The binder covers a largely helical surface of a HEPN domain-containing protein from the Bacteroidota/Chlorobiota group. It is a mixed surface, with lysines, a glutamate and neutral polar side chains set among an isoleucine, a phenylalanine and a tyrosine.

Target sequence: MTNSKRDLVNYRLARAHETFDDAQLLADNNKWNSAINRLYYAAFYAVSALIISKNLDSHTHNGVKTKFSELFIKTGKVDKEQGKIYSQLFTWRQKGDYDDLFDFDRETVFPYIEKVKALIAEVAKLIQ

Starting minibinder, 79 residues: MSKEEQEKLIKEFEEVIEFGEDFGWSIEDMAIFMLLILWYNGYDELDEKFDEAREELKKKKSVEEVYKAAKELLKKINQ

Co-folded model of the target and the binder:
């Protein structure tokens, strides 16, 4: 991996961690809709960094989801449960954008804080 | 798989269609997402045949055809 590509990957991974910290802060303040949005983007930035680190190219949310599932989950490089977590966050982000009146609650969002933290950690281990 | 679990997965297919039509997703993306729903819910037959199923669903010319094909796969897996 080139030095400039490594810098981009590291920058995206740093964005993932920063965005996760934002999600935690929002959750601590009972801002559940905003927290779930930040959890998705934290996961998205981490998975995007993984894709770039393997010299793959994907610039859309759909493309990132497809490549994550087909190249890392189906191949066993990342645990299948992490693919389920990512897919659920993807759907919830779409639902939040689709339906302005849809409200997430603590019972839905809170368990995903630790799940996204674990997903980012597993993805970070694969980035070399 | 229970009837309730099958109905849940069919509802997930319908959500893919609803979002896909509203957000302008391609028929191929919708097909892939329905196959992923099947795969993530424990359909081991798709582990080795996912690419084959993907290529068959890519031949469909409408969302209705993709939806019917995804439901047929769900039915076969539960036999």

The binder's first helix lies against target Q94, K95 and Y98, and the loop after it reaches target N62 and F90. Its second helix runs across the target from N62 past S69 to K80 and K84, while its third meets target E70 and K74. All structures and binding effects here are computed, so experiments might tell a different story.

## Mutant 1: F19K

Binder F19, on the first helix, rests against target Q94, K95 and Y98, and F19K replaces its ring with a flexible, positive chain. The predicted verdict is strongly detrimental. The mutant has no reliable placement on the target, so any reason is an inference, but a new positive charge beside target K95 could be repelled. The start remains the running best.

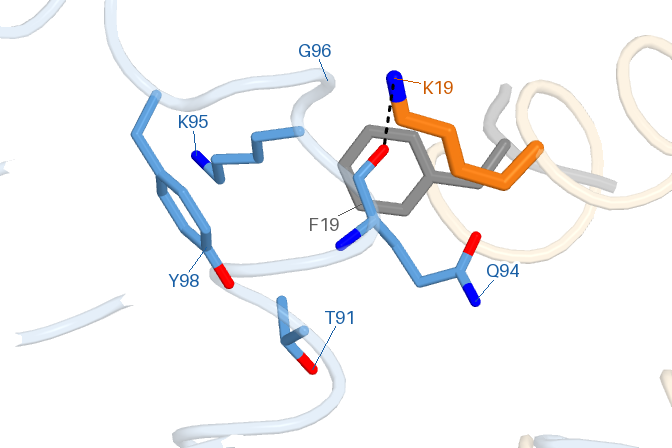
The F19K swap near target Q94, K95 and Y98, with the old side chain in gray, the new one in orange and target residues in blue. Each close-up shows one of several predicted models, with close polar atoms joined by dashes; only those that persist from model to model count as bonds in the text.

## Mutant 2: W25M

W25M puts methionine in the binder's loop, where tryptophan touches target N62, F90 and Q94. The takeaway is that predicted binding deteriorates sharply. No convincing bound arrangement emerges. Methionine is hydrophobic, but its thin chain probably cannot cover the patch that the broad, rigid indole spans.

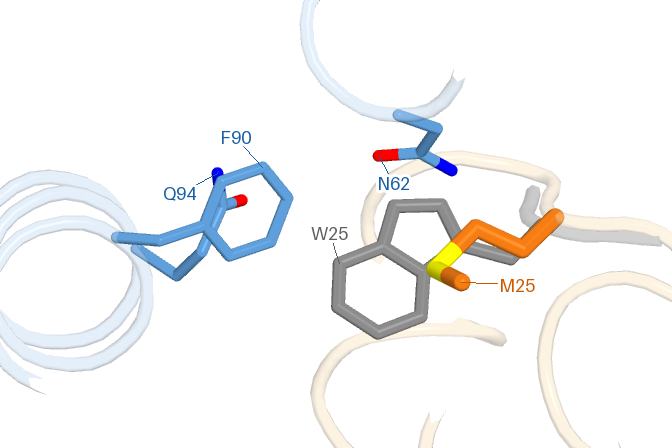
W25M laid onto the earlier design's pose, beside target N62, F90 and Q94.

## Mutant 3: W25Y and I32E

W25Y offers target N62, F90 and Q94 a different aromatic ring, while I32E makes the second helix acidic where it meets target T66. For this pair, the computed strength of binding shrinks drastically, and the binder's position is uncertain. The smaller ring could be responsible, as could a charge in place of a hydrophobic contact.

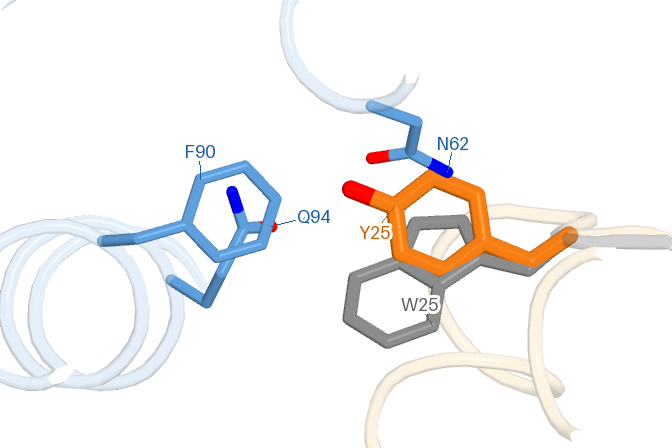
W25Y superposed on the earlier design's pose, with target N62, F90 and Q94.

## Mutant 4: F23M and D29N

Binder F23 leans on target Q94 and Y98 from the first helix, and binder D29 hydrogen-bonds to target N62 from the second. After F23M and D29N, the modelled interface is plausibly far less stable, with no dependable geometry to inspect. Both swaps look mild, yet one removes a flat ring and the other a charge, and either loss might matter.

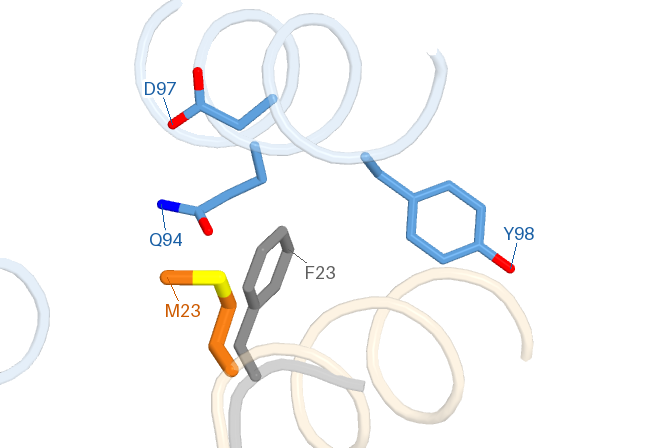
F23M placed on the earlier design's pose, near target Q94, D97 and Y98.

## Mutant 5: W25F

W25F changes only the loop tryptophan that lies against target N62, F90 and Q94. The computed verdict is heavily detrimental, and the binder finds no well-defined seat. Phenylalanine lacks both the reach of the indole and its NH, which suggests that an aromatic ring alone is not enough here.

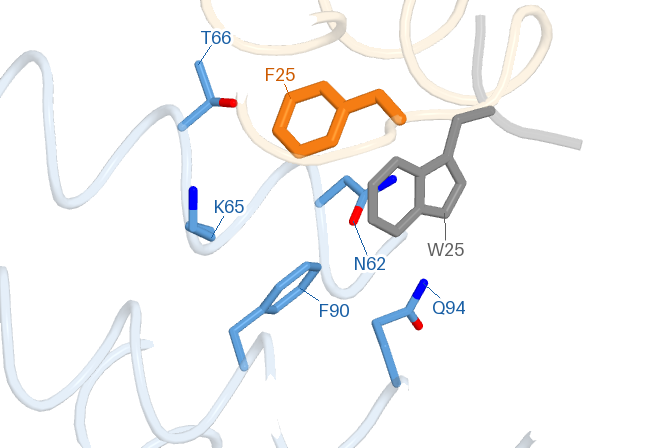
W25F among target N62, K65, T66, F90 and Q94.

## Mutant 6: D22K

Binder D22 sits on the first helix against target Y98, and D22K reverses its charge. Here the takeaway is that predicted binding improves, so this mutant becomes the running best. The lysine makes no persistent contact with the target in this model, leaving the gain unexplained by direct interactions. It may relieve charge crowding on an acidic stretch of the binder that includes E18.

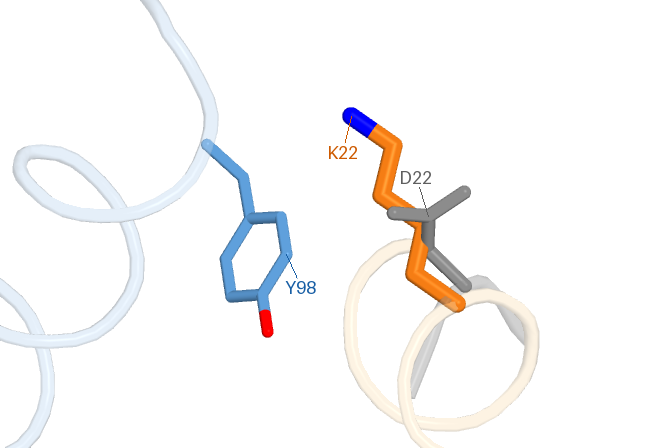
D22K next to target Y98.

## Mutant 7: E15Y and W25F

In the running best, binder E15 on the first helix forms a salt bridge with target K95. E15Y replaces it, and W25F again alters the loop ring facing target N62, F90 and Q94. The expected strength of binding falls steeply, and no trustworthy complex results. W25F was already costly in the starting design, so it may suffice to explain this, and the effect of E15Y stays unknown.

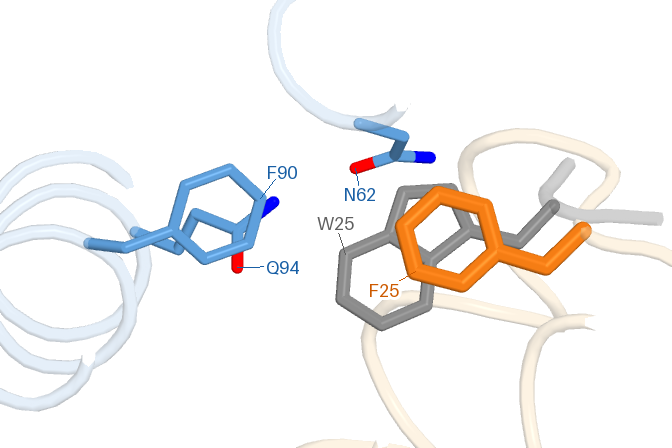
W25F with target N62, F90 and Q94 around it.

## Mutant 8: F19S and Y40T

F19S trims the binder ring touching target Q94 and K95. Y40T shortens a second-helix tyrosine that hydrogen-bonds to target S69 and nestles among I73, K80, G83 and K84. The resulting interface is predicted to be much less stable, and its geometry is unresolved. Threonine keeps a hydroxyl but is probably too short to fill the tyrosine's place, though this pair cannot apportion the blame.

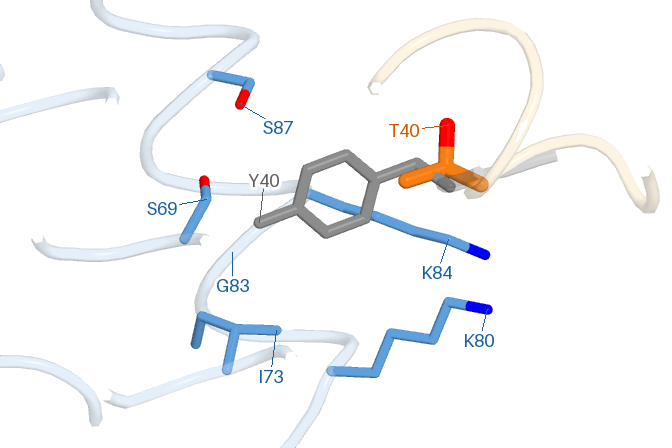
Y40T overlaid on the earlier design's pose, among target S69, I73, K80, G83 and K84.

## Mutant 9: R54K

On the third helix, binder R54 forms a salt bridge with target E70, and R54K exchanges one positive side chain for another. The predicted verdict is beneficial, and the running best now carries both D22K and R54K. Lysine keeps the same salt bridge, so the contacts do not explain the gain. Its shorter chain may simply suit the distance better.

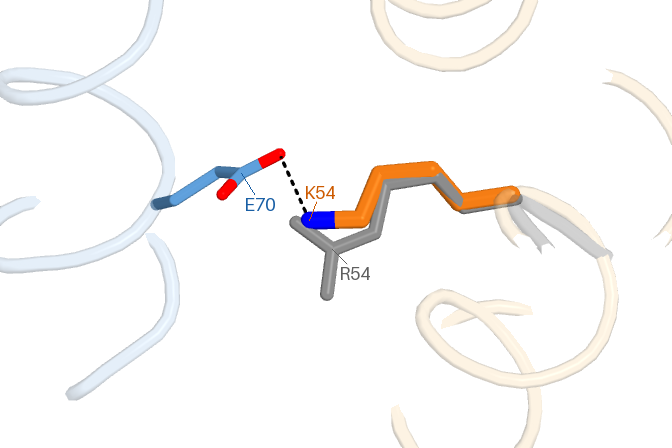
R54K opposite target E70.

## Mutant 10: F33W

Binder F33 projects from the second helix toward target N62, K65 and F90, touching each, and F33W enlarges its ring. The takeaway from the prediction is that binding deteriorates severely. The mutant cannot be placed with any assurance. The space may be too tight for an indole, especially as binder W25 also presses on target N62 and F90.

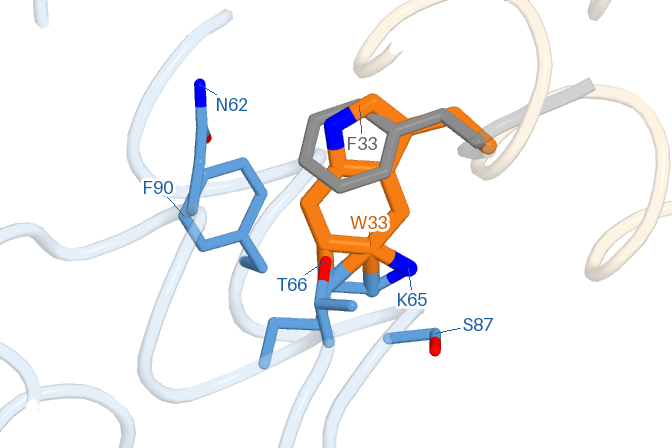
F33W beside target N62, K65, T66, S87 and F90.

## Mutant 11: K22F and D47Q

In the current model, binder K22 does rest on target Y98, while binder D47 on the third helix only grazes target K74. With K22F and D47Q, the predicted strength of binding shrinks greatly. A phenylalanine might have stacked on the tyrosine, but no credible docked structure supports that. Losing a helpful charge at binder position 22 is one possibility, although D47Q could also contribute.

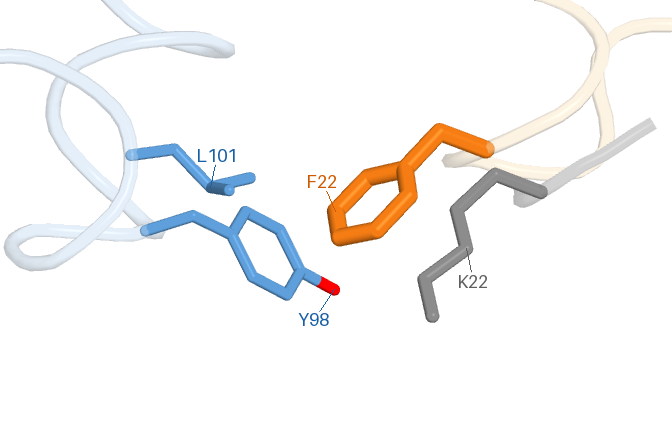
K22F near target Y98 and L101.

## Mutant 12: Y40D

Y40D alone replaces the binder tyrosine that bonds to target S69 and lies along I73, K80, G83 and K84. The computed interface is plausibly far less stable, and no clear binding mode remains. The nearby target lysines might seem to invite an acid, but their chains also offer a hydrocarbon surface. Aspartate probably gives up that packing and falls short of target S69.

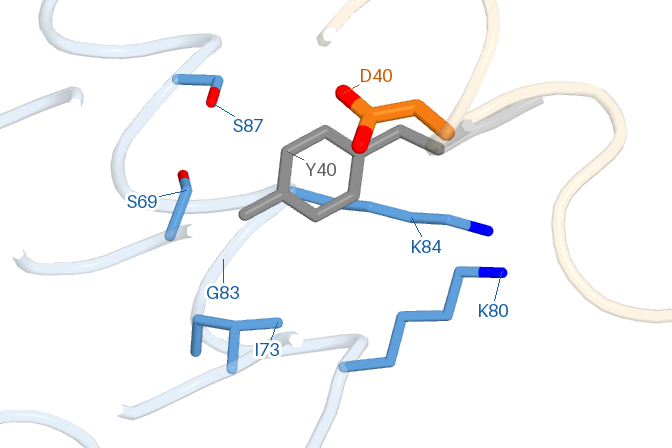
Y40D laid onto the earlier design's pose, with target S69, I73, K80, G83 and K84.

## Mutant 13: F23T

F23T puts a small, branched side chain where the binder's phenylalanine meets target Q94 and Y98. The modelled verdict is strongly detrimental, with the binder's placement left in doubt. Threonine likely cannot replace the ring's broad contact, and its branching near the backbone is also less comfortable in a helix.

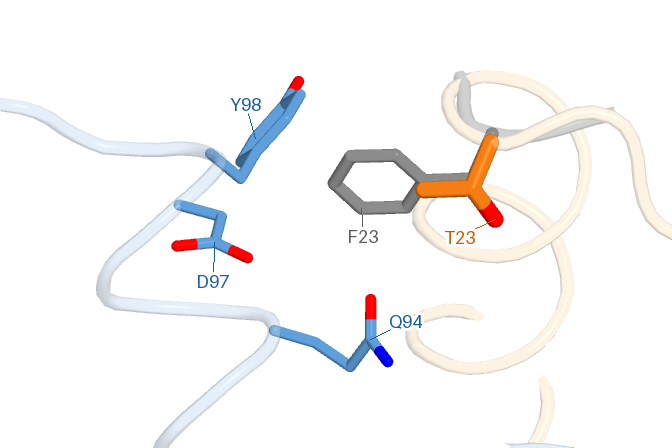
F23T superposed on the earlier design's pose, facing target Q94, D97 and Y98.

## Mutant 14: F23H

F23H keeps a flat ring at the same binder position, against target Q94 and Y98. The takeaway is that expected binding deteriorates greatly. There is no reliable structure to read, but histidine is smaller and more polar than phenylalanine, so the site seems to need hydrophobic area as well as flatness.

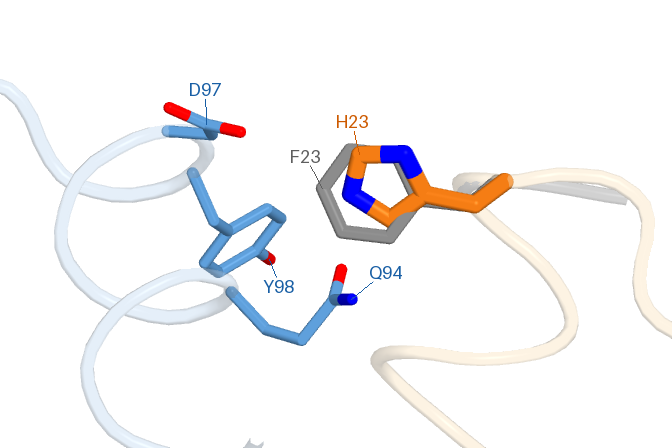
F23H placed on the earlier design's pose, alongside target Q94, D97 and Y98.

## Mutant 15: F19S and F50Y

F19S removes the binder ring beside target Q94 and K95, and F50Y adds a hydroxyl to a third-helix ring lying on target E70 and K74. For this mutant, the predicted strength of binding grows, and both swaps join the running best.

Binder Y50 keeps the packing and gains a hydrogen bond to target E70, while binder S19 has no lasting target contact. The new bond is an attractive explanation, but neither swap is tested alone. Position 19 can evidently do without its ring in this setting, which points toward the lysine as the trouble in F19K and toward Y40T in mutant 8.

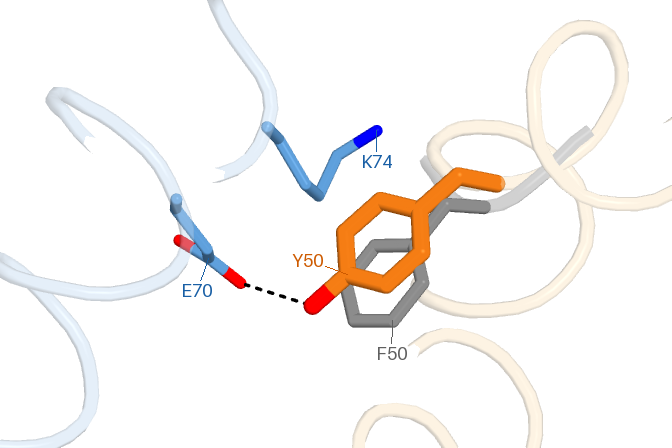
F50Y against target E70 and K74.

## Mutant 16: F23W and K54H

F23W enlarges the binder ring on target Q94 and Y98, and K54H replaces the lysine paired with target E70. The interface after these swaps is predicted to be far less stable. Binder W23 actually reaches further, adding target R93 and D97 and a hydrogen bond to Q94, but binder H54 loses the salt bridge and holds on to nothing steadily. That loss may outweigh the extra packing, or the tryptophan may carry a cost of its own.

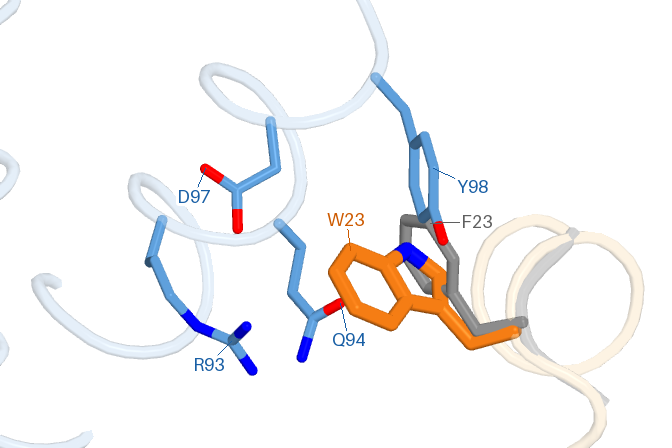
F23W among target R93, Q94, D97 and Y98.

## Mutant 17: Y40K and Y50R

Y40K replaces the binder tyrosine bonded to target S69 and flanked by K80 and K84, while Y50R replaces the one on target E70 and K74. The computed verdict is severely detrimental, and the binder has no settled position. Each swap removes a ring and brings positive charge near a target lysine, so either could be at fault.

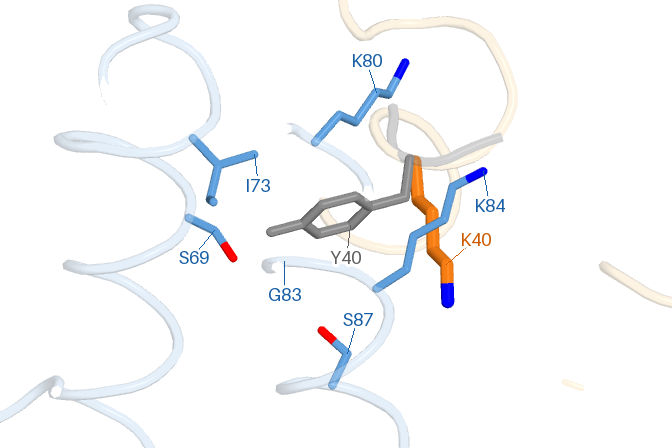
Y40K overlaid on the earlier design's pose, near target S69, I73, K80, G83 and K84.

## Mutant 18: F33E

F33E puts an acid where the binder's phenylalanine contacts target N62, K65 and F90. The takeaway is a large deterioration in predicted binding. The glutamate forms a salt bridge with target K65 but gives up N62 and F90. Its neighbours change too: binder W25 gains a hydrogen bond to target N62 and leaves target Q94, while binder D29 loses its own bond to target N62. The charge pair apparently cannot repay the lost hydrophobic packing.

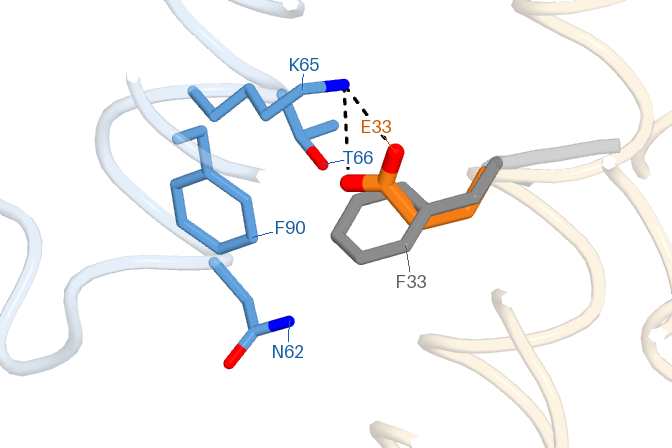
F33E with target N62, K65, T66 and F90.

## Mutant 19: F33Y

F33Y adds just a hydroxyl to that same binder ring, next to target N62, K65 and F90. The modelled strength of binding shrinks sharply, and no firm bound arrangement appears. The hydroxyl may lack room or be buried without a partner. Together with the tryptophan and glutamate results, this suggests a snug site that prefers a nonpolar ring.

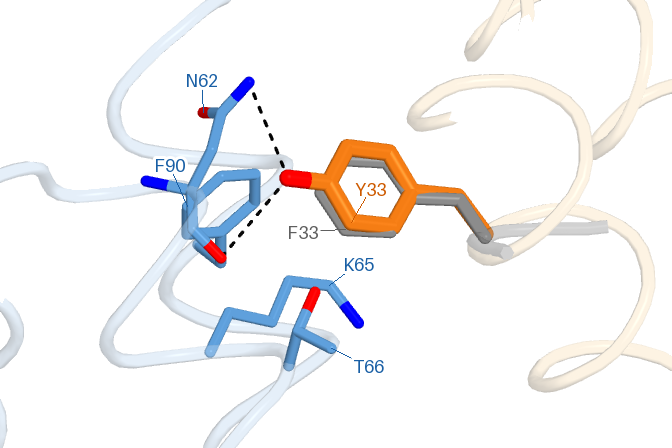
F33Y beside target N62, K65, T66 and F90.

## The final design

The best design overall is mutant 15, which carries F19S, D22K, F50Y and R54K. It is predicted to bind far better than the start, and its interface is modelled with confidence.

Final sequence: MSKEEQEKLIKEFEEVIESGEKFGWSIEDMAIFMLLILWYNGYDELDEKYDEAKEELKKKKSVEEVYKAAKELLKKINQ

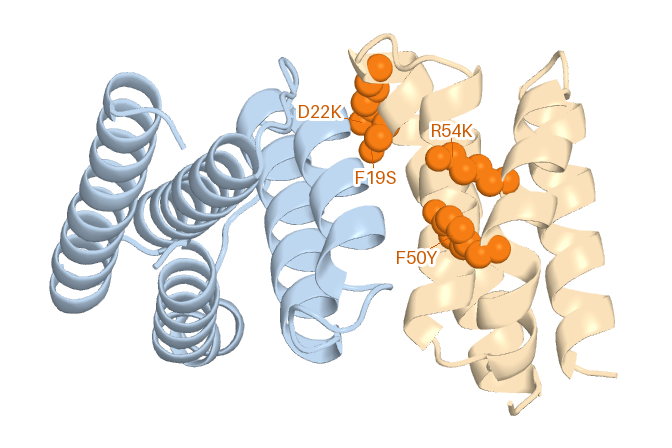
The whole final complex, with the target in pale blue, the binder in pale orange and the side chains that differ from the start as orange spheres.

## What this target wants

The predictions favor closely fitted aromatic side chains on the binder. These are phenylalanine at 23 against target Q94 and Y98, tryptophan at 25 across target N62, F90 and Q94, and phenylalanine at 33 against target N62, K65 and F90. Position 40 is best served by tyrosine, which packs near target I73, K80 and K84 while hydrogen-bonding to S69.

Along the second helix, binder D29 bonds to target N62, binder I32 and L36 cover target T66 and S69, and binder W39 lies on target I73, K74 and K80. None of these is varied alone, so their preferences are less certain. Around target E70, the favored arrangement is a hydrogen bond from binder Y50 and a salt bridge from binder K54. On the first helix, lysine is preferred to aspartate at 22, and serine is acceptable at 19, at least alongside Y50.

The predictions argue against lysine at binder position 19, against smaller side chains at 23, 25 or 40, and against a larger or more polar one at 33. They also caution against trading an established contact for a new one, since an added salt bridge or a wider patch of packing can accompany much weaker predicted binding.